The target was a bacterial MoaD/ThiS family protein: MDRVRVEVMSWLSRYLDTGRPSRVILEQDVGDGTTVRQLLEEIASDNQEFREVLFDATTGRLSGHIGLILNGRFLELAGGLEAELKPGDVVRLMPGFSGG

The starting nanobody, numbered sequentially along its chain: QVQLQESGGGLVQAGGSLRLSCAVSGSISSLYGTGWYRQAPGKQREFVASINSYGNENYRDSVKGRFTISRDNAKNTVYLQMNSLKPEDTAVYYCNARVRLPDNELVLRGYWGQGTQVTVSS

Modelled complex:
Amino acid sequence: MDRVRVEVMSWLSRYLDTGRPSRVILEQDVGDGTTVRQLLEEIASDNQEFREVLFDATTGRLSGHIGLILNGRFLELAGGLEAELKPGDVVRLMPGFSGG
Amino acid sequence: QVQLQESGGGLVQAGGSLRLSCAVSGSISSLYGTGWYRQAPGKQREFVASINSYGNENYRDSVKGRFTISRDNAKNTVYLQMNSLKPEDTAVYYCNARVRLPDNELVLRGYWGQGTQVTVSS
């Protein structure tokens, strides 16, 4: 089984129904060719509000209020939402930019 | 070792009903968000319905009013009641569950079942 680790930080973790307010770690099985987009859609599938927080409804892009780091690199440097995940990948989700 | 087993699929005429079950077995501390997805040949897997541990339900718009998700926490089982079935509902239906394992309170692990075929003929 190909598995990835998703670290959901800060208030975003509340959407995962866990009772842990500031950090939750998901370990997800993924199939070959699963993209970052597909992973996010799966983890938010049971919460429309979470999906709306993660994605800009007009463009389908990651919301500007959300930071995503894939294996230590910001998403846009790691190939964007259509980047394919590999076993052992680590995705970190956090509330977006400070400053600006 | 956690396993999810779907059952209840089959062949039904349009307008008919089916009830899918997903039993979660194995050593778990708690069962969190659970749901159903489906995949038709040549299409991407799509969300159908979900229910969280508080009982909040979410549905794909195309199944709202026809499908009802429920869970039995004593049996660690999730159900999908599918009424007024249409040929467009034909797909393999997959159960997904997030579980907390006994050995790590910070980690939720997601599991998929192997799927159950639903075929709706007109």

Plausible as they are, the structures and binding effects described here were only computed, never measured.

## Round 1: N58I

Once N58I was made, the binder was predicted to hold the target about as before. In CDR2, N58 had hydrogen bonded to the backbone of target D46, whereas isoleucine rested against target D46, N47 and Q48. Binder S50 also gained a hydrogen bond to the backbone of target S45. The new contacts may have offset the lost one, and the starting design remained the baseline.

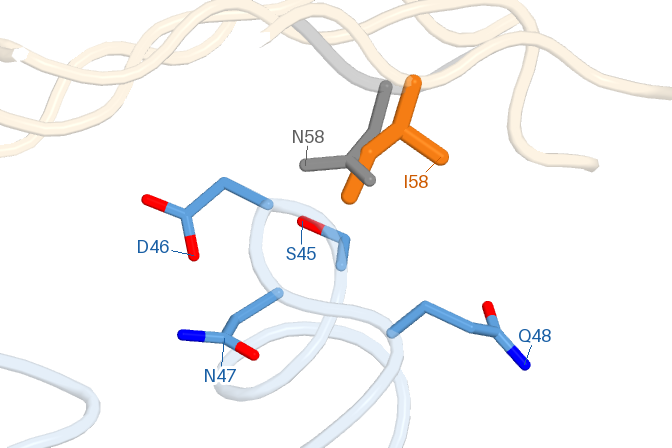
N58I is shown with the old side chain in gray, the new one in orange, and target S45, D46, N47 and Q48 in blue. Dashes in these pictures mark polar contacts in a single prediction; only those that persist from model to model count as bonds in the text.

## Round 2: Y54S

The takeaway for Y54S was that predicted binding held steady. The CDR2 tyrosine had leaned on target D17, while serine found no lasting partner. Hydrogen bonds from binder N58 and L106 also disappeared, as did a like-charge approach between binder R109 and target R3. The ring appeared dispensable, but the baseline kept it.

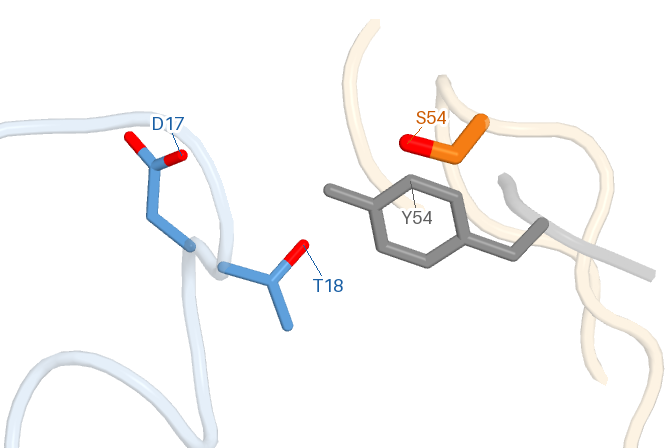
Y54S is shown with target D17 and T18.

## Round 3: R98Y and E105T

Per the model, binding after R98Y and E105T moved downward from the baseline. In CDR3, R98 had formed a salt bridge with target D46 and a hydrogen bond to the backbone of target I43, while E105 only grazed target R20. The variant could not be placed reliably on the target. Losing the salt bridge was a plausible cause, though neither substitution was tested alone. Both were dropped.

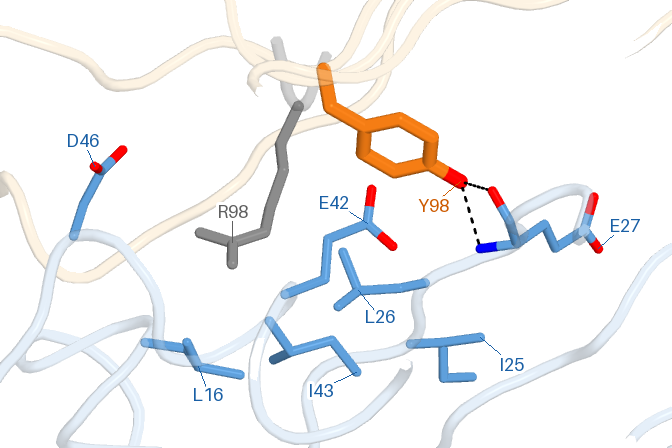
R98Y is shown among target residues including E42, I43 and D46.

## Round 4: S50E

For S50E, the model expected binding to fall. The small CDR2 serine had sat against target D46, and the variant gave no dependable bound structure. A longer, negatively charged side chain probably crowded or repelled that aspartate. S50 stayed.

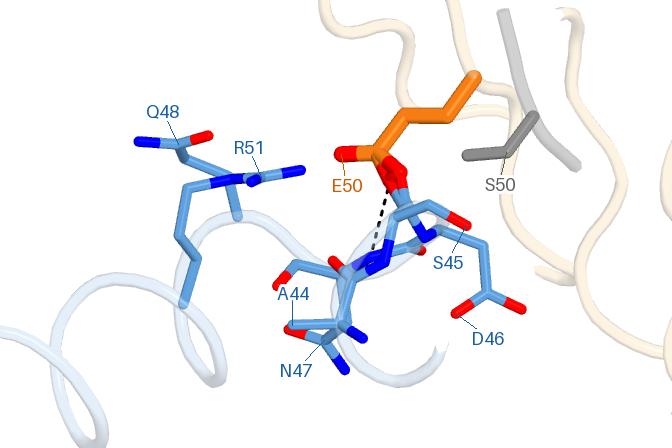
S50E is shown with target A44 through Q48 and R51.

## Round 5: V107I

Where V107I was made, computed affinity was preserved. Both side chains at this CDR3 position lay against target I25 and E27, so the extra carbon reached no new partner. Binder R98 picked up a hydrogen bond to the backbone of target E42 without evident benefit, and the baseline stood.

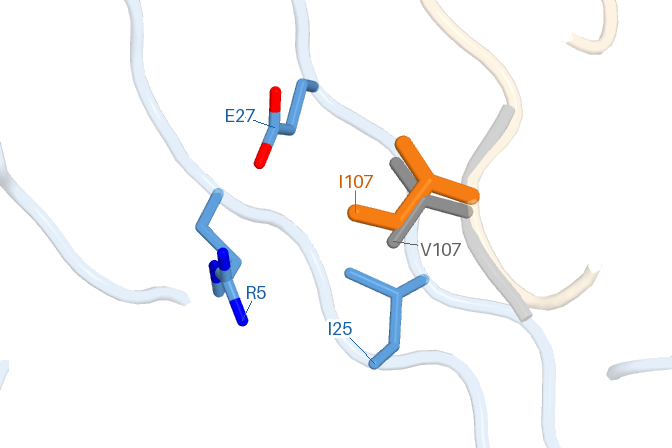
V107I is shown with target R5, I25 and E27.

## Round 6: L106I

With L106I in place, the modelled binder held the target much as before. L106 in CDR3 had shared a backbone hydrogen bond with target I25, whereas isoleucine only brushed target R20 and I25. Elsewhere, the backbone of binder G33 bonded to target D17, perhaps compensating, and binder R109 stopped packing against target R3. The substitution was not kept.

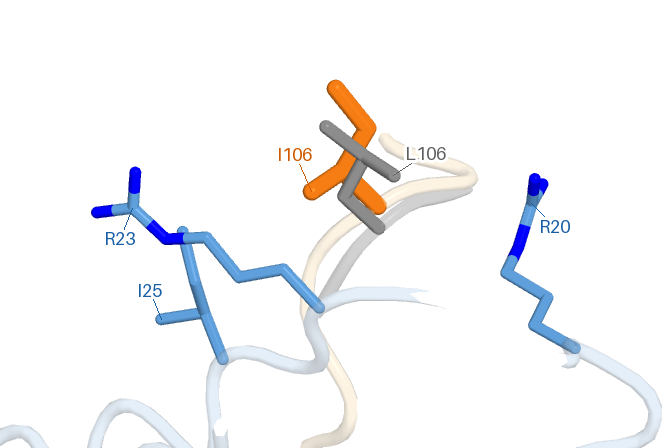
L106I is shown with target R20, R23 and I25.

## Round 7: G33S

The upshot of G33S was that predicted binding improved. The CDR1 glycine had scarcely reached target D17 and D46, but serine settled against D46 and hydrogen bonded to it. A small hydroxyl donor likely suited this acidic spot. Binder Y32 also shifted from target D17 to L16, and binder Q44 bonded to target Q38, while binder R98 lost its bond to target I43. G33S entered the baseline.

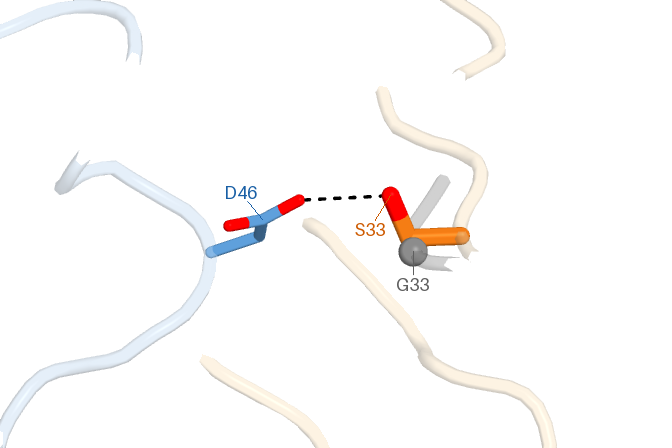
G33S is shown with target D46.

## Round 8: L108I

Per the model, L108I moved binding neither up nor down. Isoleucine kept this CDR3 position's backbone hydrogen bonds to target I25 and E27 and its packing against L26, losing only the contact with V24. Either aliphatic residue seemed able to support pairing with the target's strand. The baseline did not change.

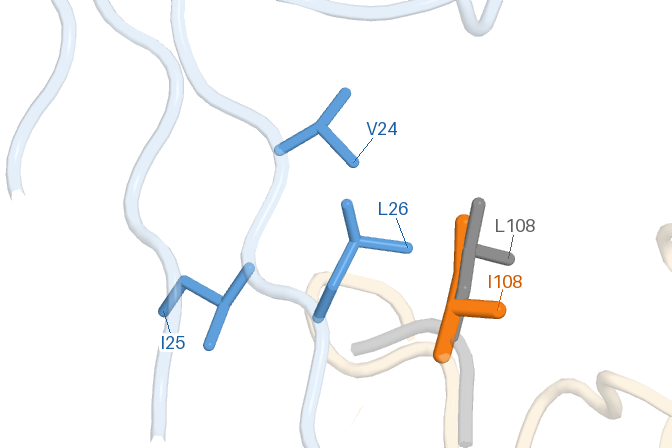
L108I is shown with target V24, I25 and L26.

## Round 9: S33D and Y54V

For S33D with Y54V, the model expected binding to fall sharply. Binder S33 had hydrogen bonded to target D46, while Y54 made only glancing contact with target T18. No trustworthy complex emerged for the variant. Putting a carboxylate beside target D46 was the likelier problem, although the substitutions were not separated. Neither was carried forward.

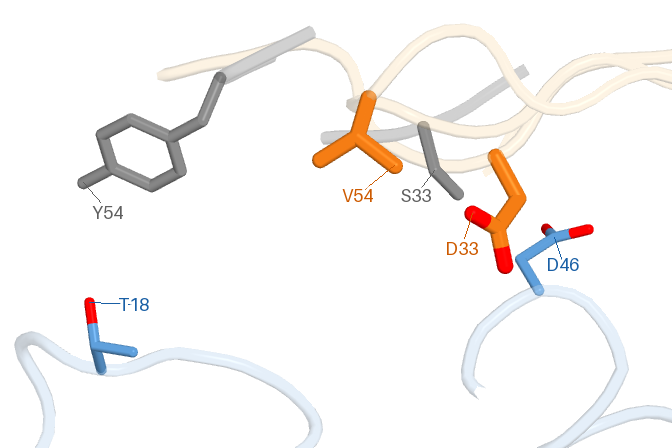
S33D and Y54V are shown with target T18 and D46.

## Round 10: P102W and L108I

Where P102W and L108I were made together, predicted affinity climbed. Neither proline nor tryptophan at CDR3 position 102 had a stable target contact. I108 kept the backbone bonds to target I25 and E27 but lost leucine's packing against V24 and L26. The backbone of binder N104 gained a bond to target R20 and binder L106 packed against target I25, while binder S50 and N58 stopped packing against target D46.

Because L108I alone had been neutral, the gain pointed to P102W or to the combination. Direct contacts did not explain it, though removing proline may have let the loop settle differently. Both substitutions joined the baseline.

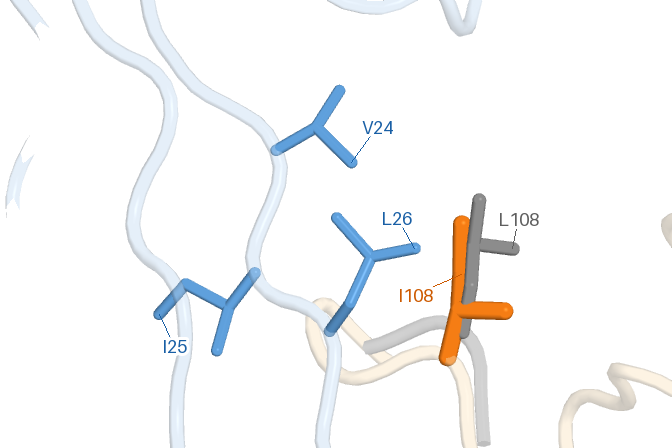
The L108I substitution of this pair is shown with target V24, I25 and L26.

## Round 11: L106F

Once L106F was introduced, the binder was predicted to hold the target more loosely. Leucine had packed against target R23 and I25. Phenylalanine kept the R23 contact but exchanged packing against I25 for a backbone hydrogen bond, and binder N104 lost its bond to target R20. The ring may have been too bulky for this part of the loop, and L106 was retained.

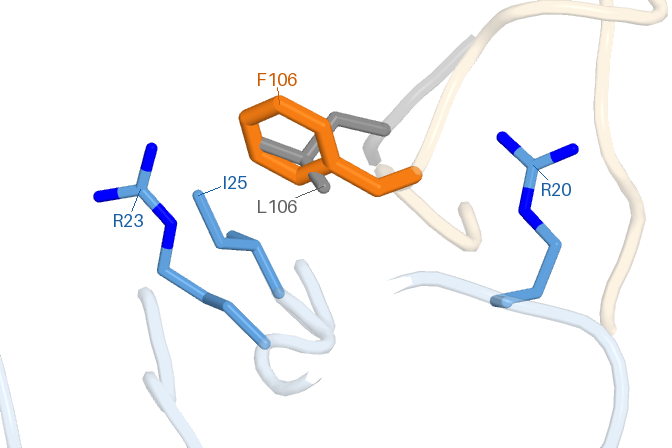
L106F is shown with target R20, R23 and I25.

## Round 12: R100L

The takeaway for R100L was that computed binding improved. The CDR3 arginine had formed a salt bridge with target D17 but also sat near the positive charge of target R20. Leucine rested against target T18 instead, suggesting that nonpolar packing and relief from repulsion outweighed the lost bridge.

Other contacts shifted too. Binder E105 traded a hydrogen bond to target R20 for a salt bridge with R23, binder Y32 bonded to target N47, and binder Y54 and N104 lost their bonds to target T18 and R20, respectively. R100L became part of the baseline.

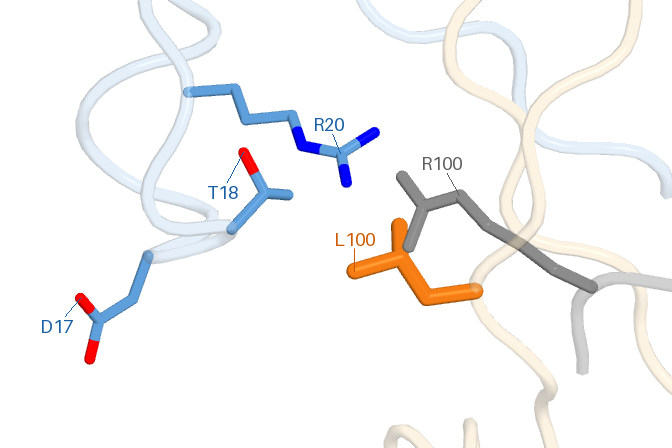
R100L is shown with target D17, T18 and R20.

## Round 13: I108Q

Per the model, binding after I108Q dropped far below the baseline. In that baseline, isoleucine lay against target V24 and L26 while its backbone paired with I25 and E27. The glutamine variant had no reliable bound arrangement. Since leucine and isoleucine had both served here, a polar amide probably suited this hydrophobic patch poorly. I108 stayed.

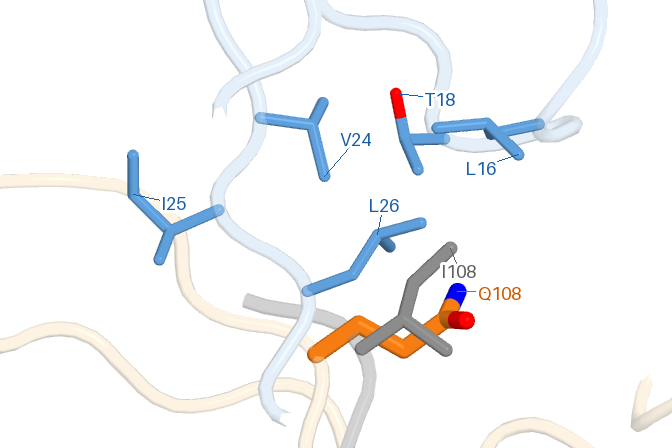
I108Q is shown with target L16, T18, V24, I25 and L26.

## Round 14: L106P

For L106P, the model expected binding to hold. Proline kept leucine's packing against target T18 and V24 and the backbone bond with I25, giving up only the contact with R20. Proline has no backbone NH, but its carbonyl can still accept a hydrogen bond, which may explain the tolerance. The baseline kept leucine.

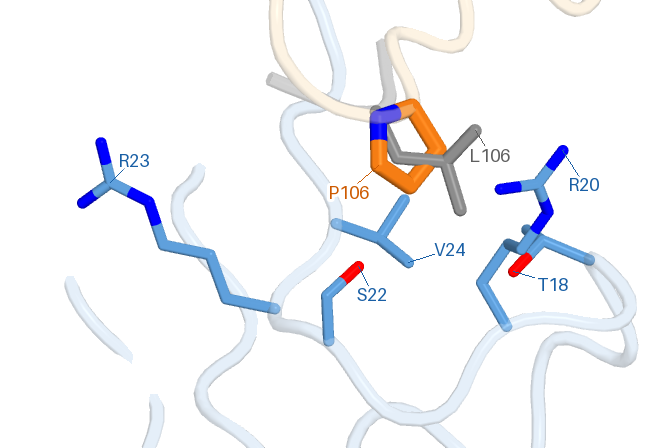
L106P is shown with target T18, R20, S22, R23 and V24.

## Round 15: G110S

Where G110S was made, predicted affinity was essentially unchanged. Serine maintained this CDR3 position's backbone pairing with target E27 and added a bond from its backbone to target R3, while binder V107 lost its packing against target I25. The exchange appeared even and was not carried forward.

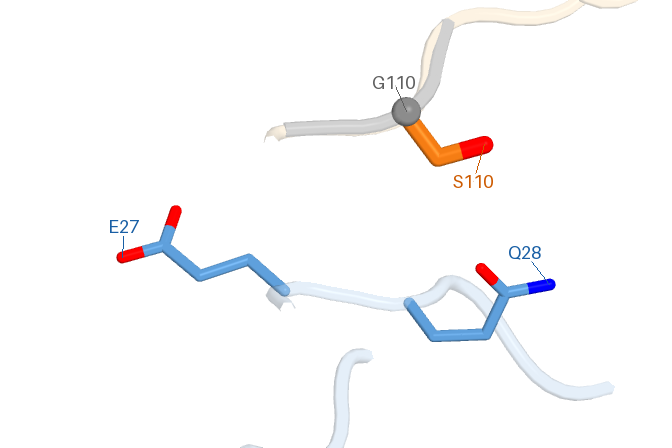
G110S is shown with target E27 and Q28.

## Round 16: N104K

With N104K installed, the binder was expected to bind about as before. Neither asparagine nor lysine at this CDR3 position engaged the target consistently, so the added charge probably faced solvent. Binder V107 again lost contact with target I25 at no apparent cost. The baseline stood.

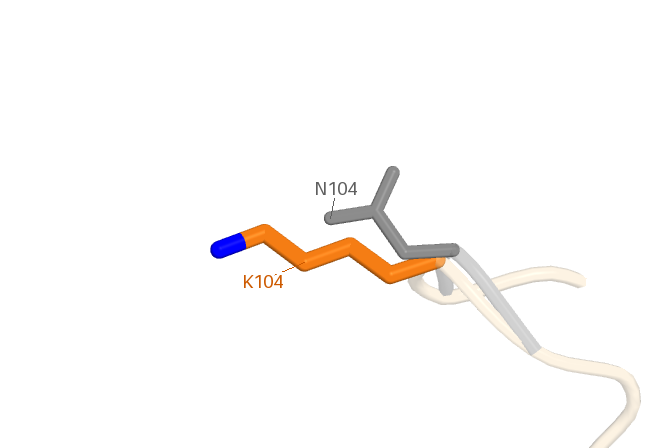
N104K is shown with no target residue near enough to draw.

## Round 17: L106P and R109Y

The upshot of L106P with R109Y was that predicted binding deteriorated greatly. In CDR3, R109 had packed against target R3 and E27 and formed a salt bridge with E27, whereas tyrosine kept only the E27 packing. P106 touched just target R20, without leucine's contacts to T18 and V24 or its backbone bond to I25.

L106P alone had been neutral, which implicated R109Y, by itself or together with proline. The salt bridge may have anchored the strand pairing despite the nearby positive charge of target R3. Both substitutions were dropped.

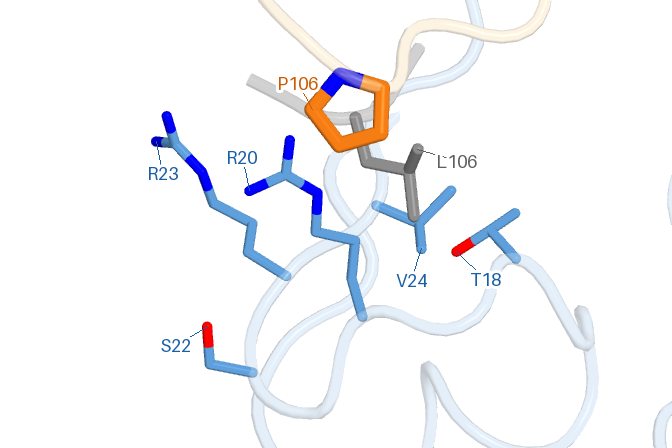
The L106P substitution of this pair is shown with target T18, R20, S22, R23 and V24.

## The final design

The best design came from round 12 and carried G33S, R100L, P102W and L108I. It was predicted to bind far better than the starting nanobody, with a confidently modelled interface.

Its sequence was: QVQLQESGGGLVQAGGSLRLSCAVSGSISSLYSTGWYRQAPGKQREFVASINSYGNENYRDSVKGRFTISRDNAKNTVYLQMNSLKPEDTAVYYCNARVLLWDNELVIRGYWGQGTQVTVSS

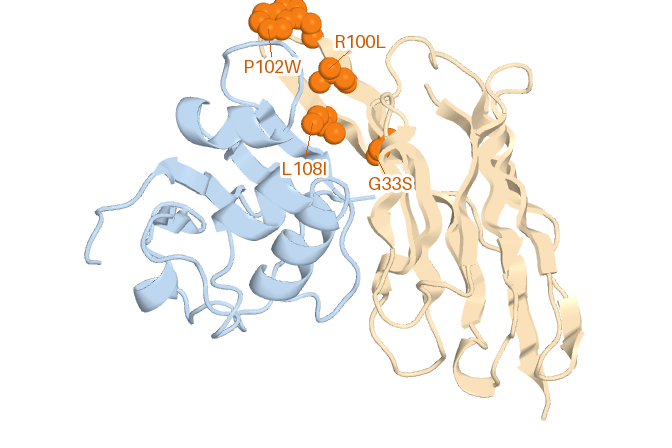
The whole final complex is shown with the target in pale blue, the binder in pale orange, and side chains that differ from the start as orange spheres.

## What the target wanted from a binder

The predictions favored a CDR3 that paired with the target's strand, using the backbones of binder positions 106, 108 and 110 against target I25 and E27. Position 108 called for an aliphatic side chain, leucine or isoleucine, facing target V24 and L26. Position 106 accepted leucine, isoleucine or proline, and arginine at 109 supplied a salt bridge to target E27. Leucine was preferred to arginine at 100, near target T18 and R20. Tryptophan at 102 helped in the company of I108, for reasons that remained unclear.

Around target D46, the predictions favored small hydrogen bond donors and a positive charge, provided by binder S33, S50 and R98. Framework residues Y37, Q44, R45 and F47 met the target helix at Q38, E42 and S45, but were never varied. Binder positions 54, 58, 104, 107 and 110 each tolerated the single substitution tried there.

The changes to avoid, as predicted, were a polar residue at 108, a bulky ring at 106 and an acidic residue at 50. Paired substitutions also argued, less directly, against an acid at 33 and against giving up the arginines at 98 and 109.